The target is a glyoxalase from Bacteroidota.

Target sequence: MITKLTHVNVWVINQDSAYDFYTNKLGFKVKLDLPMGQDGRWLTVTPPGQPDLELVLFPVSRSVFSGETIDSLKHLVQSGTFGVAVLTCDDIFATYEELSAKGVEFSKPPTKEFYGTEAIFKDDSGNWYSLAQLT

Starting minibinder sequence: SVESIFEKGSKGMSEEEKEENIKEALKTLRKIAKVILKQGEVDEQELYYFWMSFGIEEEEADDRIEALKEIIKELQ

Backbone model:
Amino acid sequence: MITKLTHVNVWVINQDSAYDFYTNKLGFKVKLDLPMGQDGRWLTVTPPGQPDLELVLFPVSRSVFSGETIDSLKHLVQSGTFGVAVLTCDDIFATYEELSAKGVEFSKPPTKEFYGTEAIFKDDSGNWYSLAQLT
Amino acid sequence: SVESIFEKGSKGMSEEEKEENIKEALKTLRKIAKVILKQGEVDEQELYYFWMSFGIEEEEADDRIEALKEIIKELQ
């Protein structure tokens, strides 16, 4: 029996930029930040309400990848190819105003759907998230 | 010893390549050990997942964990 999901990889272009975005803008907490030498760092962040779920901010520029693979992956991420997850909040309009004031780019403002009210935003690398207030 | 743990994976390398590879691996592991000692807790499963996610095979990840434990003992 599968019990739980503990780690989810998120491709990021720059780990310093992602550190700032996920911690200072989204309010996630750093759980691990371990040096990797030429492969950067093992950087994981947790949502405020889910300390047992780690998002691994995984760099596209890995030493095991060819330069062509790195360039292709970078392009896909920057183009908004990858949706990561659905995040929830208690007050989507207040959360939207807060994140917008911090410079978070929304491609869809809070809009009523059959499952609640949803907004869509991008992280600093180009990945997108659904932000939802569920009813 | 810590150095002997890495010698299994060095077959076919020149003596200079083996020494440089071991030196760089130990330098990285010492940095990780210092983070663990300062911050308190890092789960071995997390380190295992960490190294394998960068393409390190299971046997070498086991070796790195063993070396890391020895380095932590020496720094204490």

All structures and outcomes here come from comparing computed models, and none is measured.

## Round 1: Position 54

What is tryptophan in place of the binder's Phe54 likely to do to binding?

Prediction: Likely nothing, so the starting design remains the parent.

The starting design has no reliably modelled placement on the target. Tryptophan, on helix 3, lies against target Met36, Gly40, Arg41, Trp42, Phe58 and Pro59, yet these contacts bring no clear advantage.

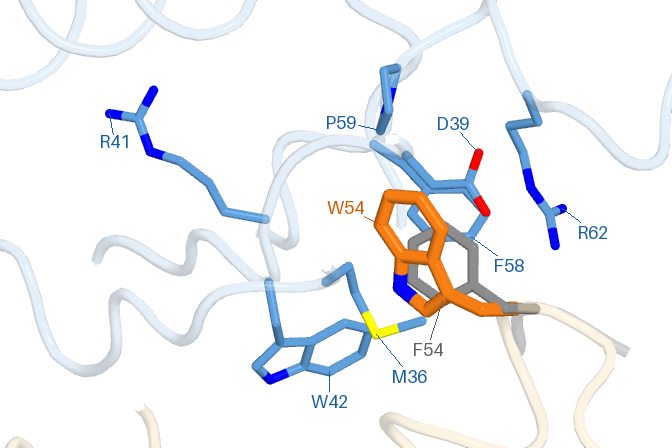
Tryptophan (orange) in place of Phe54 (gray), with target residues including Met36, Trp42 and Phe58 in blue. Each close-up shows one of several predicted models, with close polar atoms joined by dashes; the text goes by what most predictions agree on, which may be fewer bonds.

## Round 2: Position 31

Would glutamate in place of the binder's Lys31 be considered an affinity-maturing mutation?

Prediction: Yes, predicted affinity rises greatly, and this variant becomes the parent.

Glutamate, on helix 2, only grazes target Pro35, too little to explain the gain over the uncertainly placed start. The charge reversal may help the helix settle against the target.

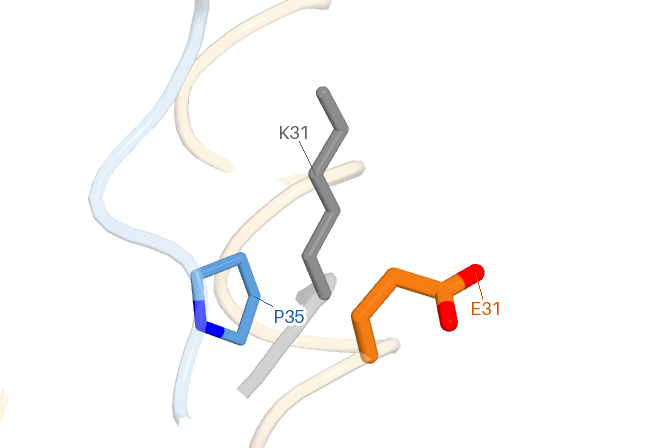
Glutamate in place of binder Lys31, with target Pro35.

## Round 3: Position 39

Would lysine in place of Gln39 hurt the binder's grip?

Prediction: Yes, it is expected to weaken binding, and the parent stays.

Both residues hydrogen-bond from helix 2 to the backbone of target Lys31. Lysine also meets target Leu32, and contacts appear elsewhere with target Met36, Asp39 and Arg62. These additions leave the decline unexplained.

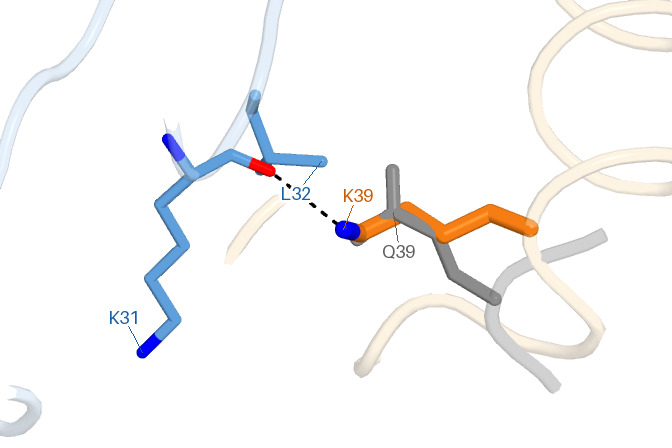
Lysine in place of Gln39, with target Lys31 and Leu32.

## Round 4: Position 42

What is tyrosine in place of the binder's Val42 likely to do to binding?

Prediction: Likely diminish it greatly, so valine stays.

This loop valine rests against target Leu32, whereas tyrosine finds no lasting partner. A compact hydrophobic side chain probably fits where a long aromatic one cannot.

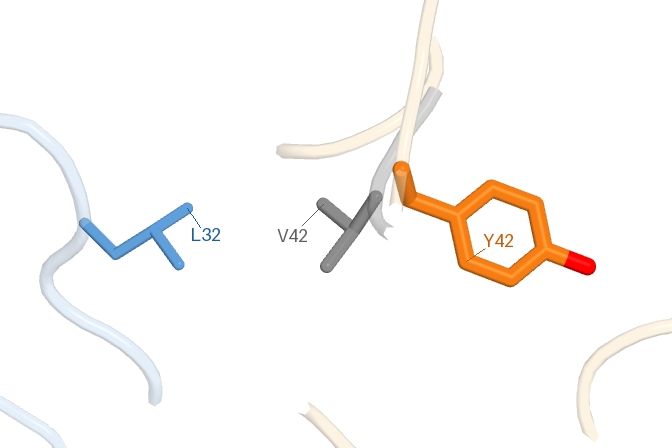
Tyrosine in place of Val42, with target Leu32.

## Round 5: Position 50

Would alanine in place of the binder's Phe50 mature affinity?

Prediction: Yes, modelled affinity improves, and alanine is carried forward.

Phenylalanine reaches from helix 3 to target Leu34, Met36 and Trp42, and alanine keeps the latter two. Binder Trp51 takes over from Ile56 against target Met36, while binder Phe54 loses target Arg62. Removing bulk may let the helix sit more comfortably on the target's strands.

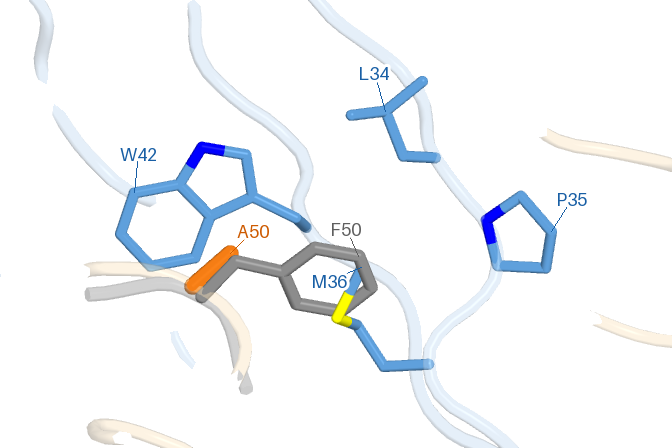
Alanine in place of Phe50, with target Leu34, Pro35, Met36 and Trp42.

## Round 6: Position 53

Would glutamine in place of Ser53 loosen the binder's hold?

Prediction: No, binding is expected to hold steady, and the parent is unchanged.

Serine on helix 3 touches target Phe58. The longer glutamine also reaches target Trp42, with no evident benefit.

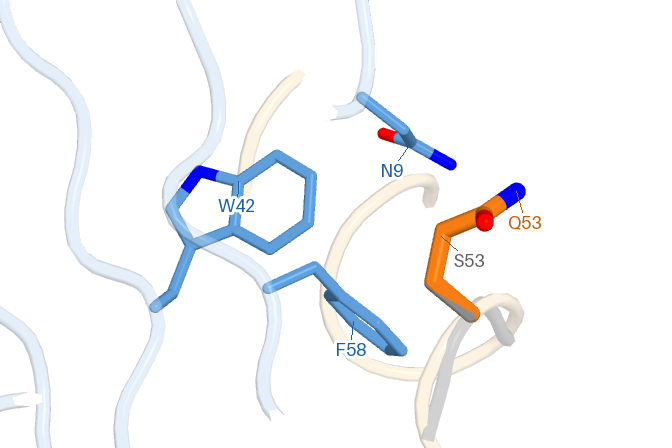
Glutamine in place of Ser53, with target Asn9, Trp42 and Phe58.

## Round 7: Positions 39, 51 and 53

What are lysine in place of Gln39, phenylalanine in place of Trp51 and alanine in place of Ser53 likely to do to the binder's affinity?

Prediction: Likely nothing, so the parent stays.

Lysine hydrogen-bonds to the backbone of target Lys31 and leans on Leu32, residues that this parent's glutamine only brushes. Phenylalanine keeps target Met36, and alanine touches target Trp42 as well as Phe58. Contacts lost elsewhere with target His7, Pro35 and Met36 may offset the additions.

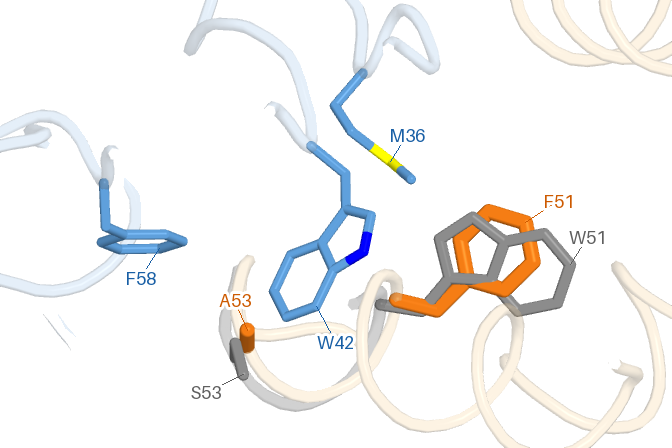
Alanine in place of Ser53 and phenylalanine in place of Trp51, with target Met36, Trp42 and Phe58.

## Round 8: Positions 10, 39 and 65

Would lysine in place of Ser10, lysine in place of Gln39 and methionine in place of Ile65 mature the binder's affinity?

Prediction: Yes, computed affinity improves, and all three enter the parent.

Position 10, in a loop, and position 65, on helix 4, have no persistent target contact before or after. Lys39 again engages target Leu32 and the Lys31 backbone. Binder Glu46 gains contact with target Trp42, and binder Phe54 regains target Arg62. No single mutation can take the credit, especially as Lys39 alone set back an earlier parent.

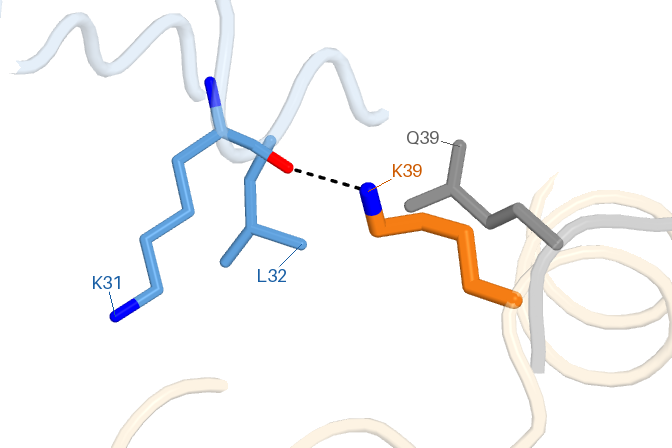
Lysine in place of Gln39, with target Lys31 and Leu32.

## Round 9: Positions 32, 46 and 50

Would valine in place of Ile32, lysine in place of Glu46 and serine in place of Ala50 hurt the binder's grip?

Prediction: Yes, predicted binding weakens, and none is kept.

Glu46, on helix 3, hydrogen-bonds to target His7 and Trp42 despite the like charge of target Glu54 nearby. Lysine trades those bonds for a salt bridge to Glu54 and approaches the positive target Lys31. Valine loses target Leu34 and serine loses target Met36, so any of the three could contribute.

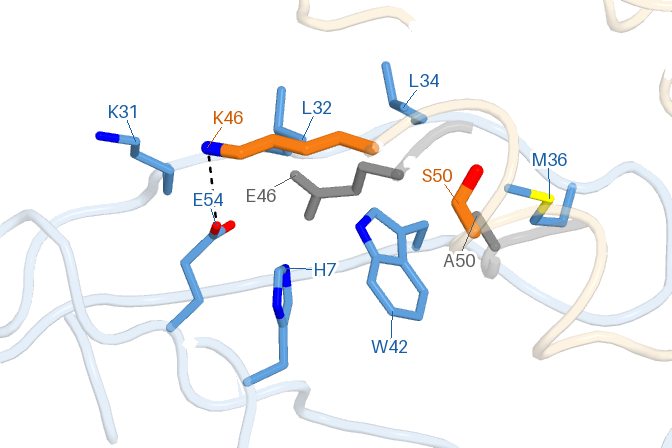
Lysine in place of Glu46 and serine in place of Ala50, with target residues including His7, Met36, Trp42 and Glu54.

## Round 10: Positions 31, 46 and 50

What are glycine in place of Glu31, arginine in place of Glu46 and methionine in place of Ala50 likely to do to the binder's affinity?

Prediction: Likely diminish it sharply, so the parent stays.

Arginine pairs with target Glu54 but gives up the bonds to His7 and Trp42. Glycine loosens contact with target Pro35, methionine adds target Leu34, and binder Phe54 loses target Gly40, Arg41 and Arg62. The three mutations' effects cannot be separated here.

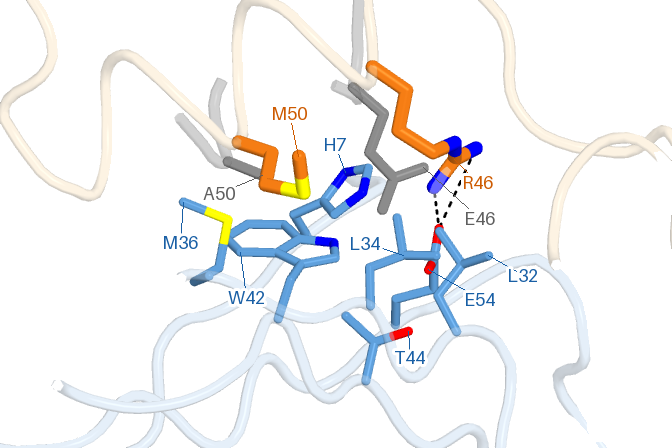
Arginine in place of Glu46 and methionine in place of Ala50, with target residues including His7, Leu34, Trp42 and Glu54.

## Round 11: Position 46

Would arginine in place of the binder's Glu46, on its own, count as affinity-maturing?

Prediction: No, it severely erodes predicted affinity, and glutamate stays.

Arginine keeps target Leu32 and forms a salt bridge with Glu54, but loses His7 and Trp42 and sits near the positive target Lys31. The new ion pair apparently cannot repay what glutamate provides.

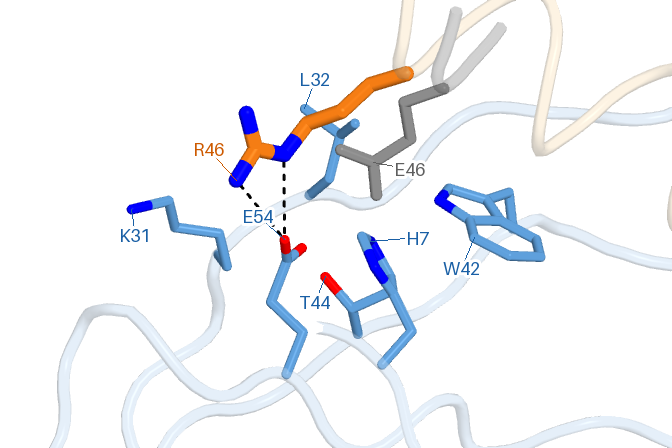
Arginine in place of Glu46, with target residues including His7, Lys31, Trp42 and Glu54.

## Round 12: Positions 46, 50 and 54

Would isoleucine in place of Glu46, phenylalanine in place of Ala50 and tryptophan in place of Phe54 loosen the binder's hold?

Prediction: Yes, modelled binding is far weaker, and none is kept.

Isoleucine touches only target His7, and its side chain cannot hydrogen-bond. Phenylalanine adds target Leu34, tryptophan misses target Gly40, and binder Val42 loses target Leu32. Lost polar bonds and added bulk may both matter.

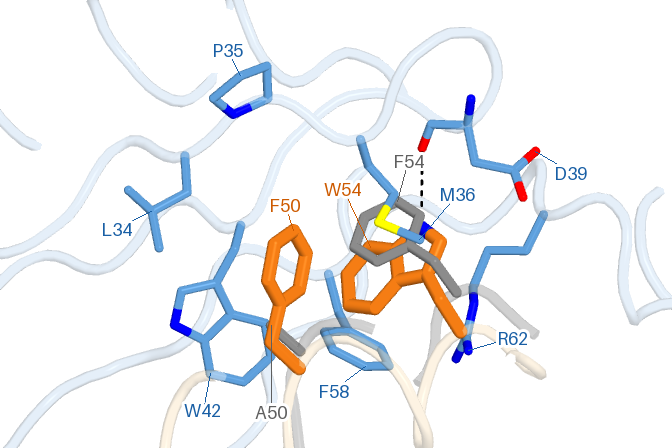
Tryptophan in place of Phe54 and phenylalanine in place of Ala50, with target residues including Leu34, Met36, Trp42 and Phe58.

## Round 13: Position 50

What is phenylalanine in place of the binder's Ala50 likely to do by itself?

Prediction: Likely diminish binding, so alanine stays.

The ring adds target Leu34 to Met36 and Trp42, but binder Glu31, Trp51 and Phe54 lose target Pro35, Met36 and Trp42, respectively. As in round 5, bulk here seems to disturb the surrounding fit.

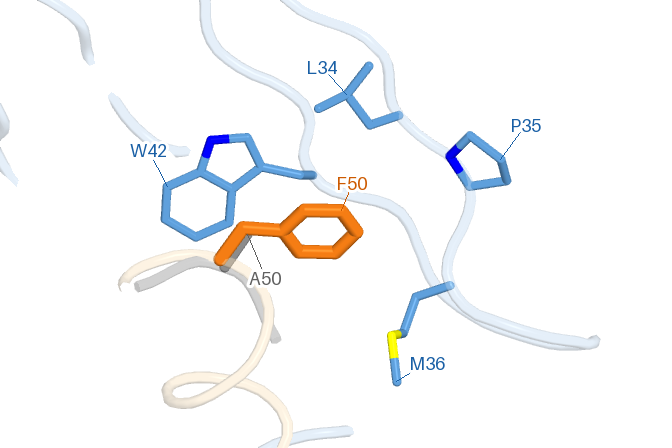
Phenylalanine in place of Ala50, with target Leu34, Pro35, Met36 and Trp42.

## Round 14: Positions 28, 31 and 46

Would isoleucine in place of Thr28, methionine in place of Glu31 and tyrosine in place of Glu46 mature the binder's affinity?

Prediction: No, computed affinity falls steeply, and the parent stays.

Positions 28 and 31 still touch target Pro35. Tyrosine keeps the hydrogen bonds to target His7 and Trp42 and adds one to Glu54. Binder Ala50 loses target Met36 and binder Phe54 loses target Arg62, but the contacts hardly explain so large a fall.

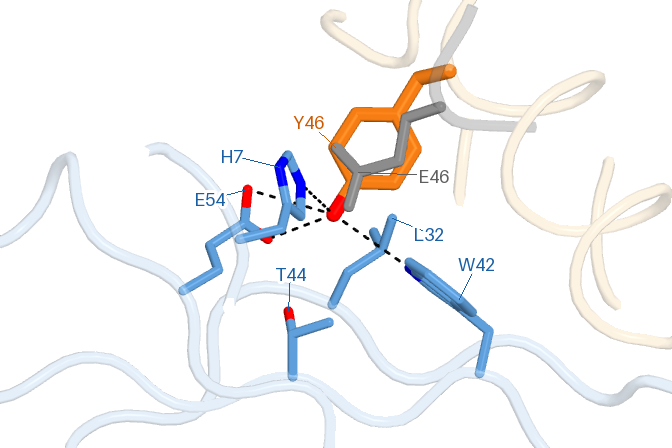
Tyrosine in place of Glu46, with target residues including His7, Trp42 and Glu54.

## Round 15: Position 55

Would arginine in place of Gly55 hurt the binder's grip?

Prediction: Yes, weaker binding is expected, so glycine stays.

Arginine rests against target Val64, which glycine only skims. The cost may lie in the binder's loop, since glycine allows backbone angles that strain other residues.

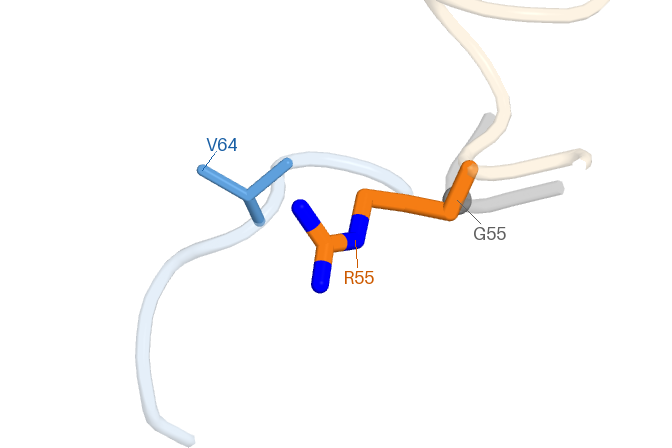
Arginine in place of Gly55, with target Val64.

## Round 16: Position 46

What is glutamine in place of the binder's Glu46 likely to do to binding?

Prediction: Likely diminish it, so glutamate stays.

Glutamine preserves the hydrogen bonds to target His7 and Trp42 but sits less snugly against His7, and binder Phe54 loses target Arg62. Since the two side chains are similar in shape, the negative charge itself probably helps.

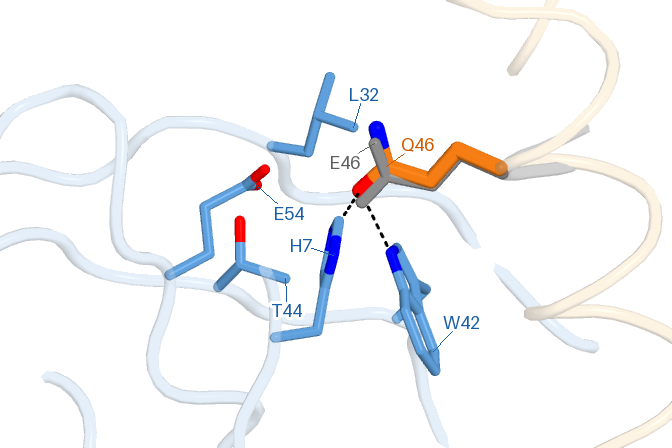
Glutamine in place of Glu46, with target residues including His7, Leu32 and Trp42.

## What the target wants

The best design overall is the parent from round 8, predicted to bind far better than the start. It carries Lys10, Glu31, Lys39, Ala50 and Met65.

Final sequence: SVESIFEKGKKGMSEEEKEENIKEALKTLREIAKVILKKGEVDEQELYYAWMSFGIEEEEADDRMEALKEIIKELQ

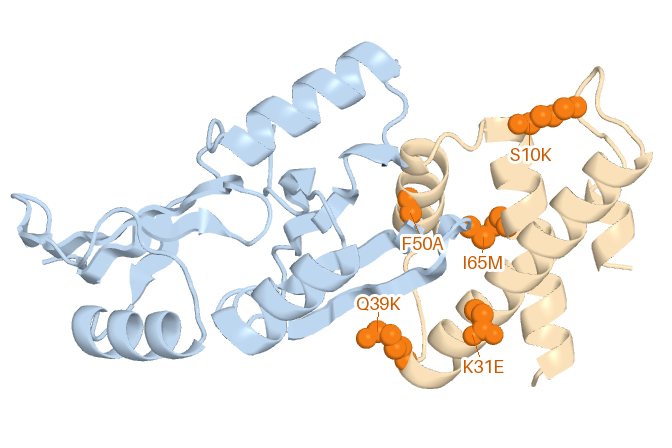
The final complex, with the target pale blue, the binder pale orange and side chains that differ from the start as orange spheres.

The predictions favor a binder that lays helices 2 and 3 across the target's strands. On helix 3, they favor glutamate at 46 bonding to target His7 and Trp42, and a small alanine at 50 against target Met36 and Trp42. Binder Phe54 covers a broad patch that includes target Trp42, Phe58 and Pro59, where a larger ring shows no advantage.

On helix 2, they strongly prefer glutamate to lysine at 31, beside target Pro35. Hydrophobic binder Ile32 and Val35 cover target Leu34, while Lys39 bonds to the target backbone, although its own value is uncertain. In the loops, compact Val42 and flexible Gly55 are preferred.

The predictions argue against removing or reversing the charge at 46, even to gain a salt bridge, and against bulky side chains at 42, 50 and 55.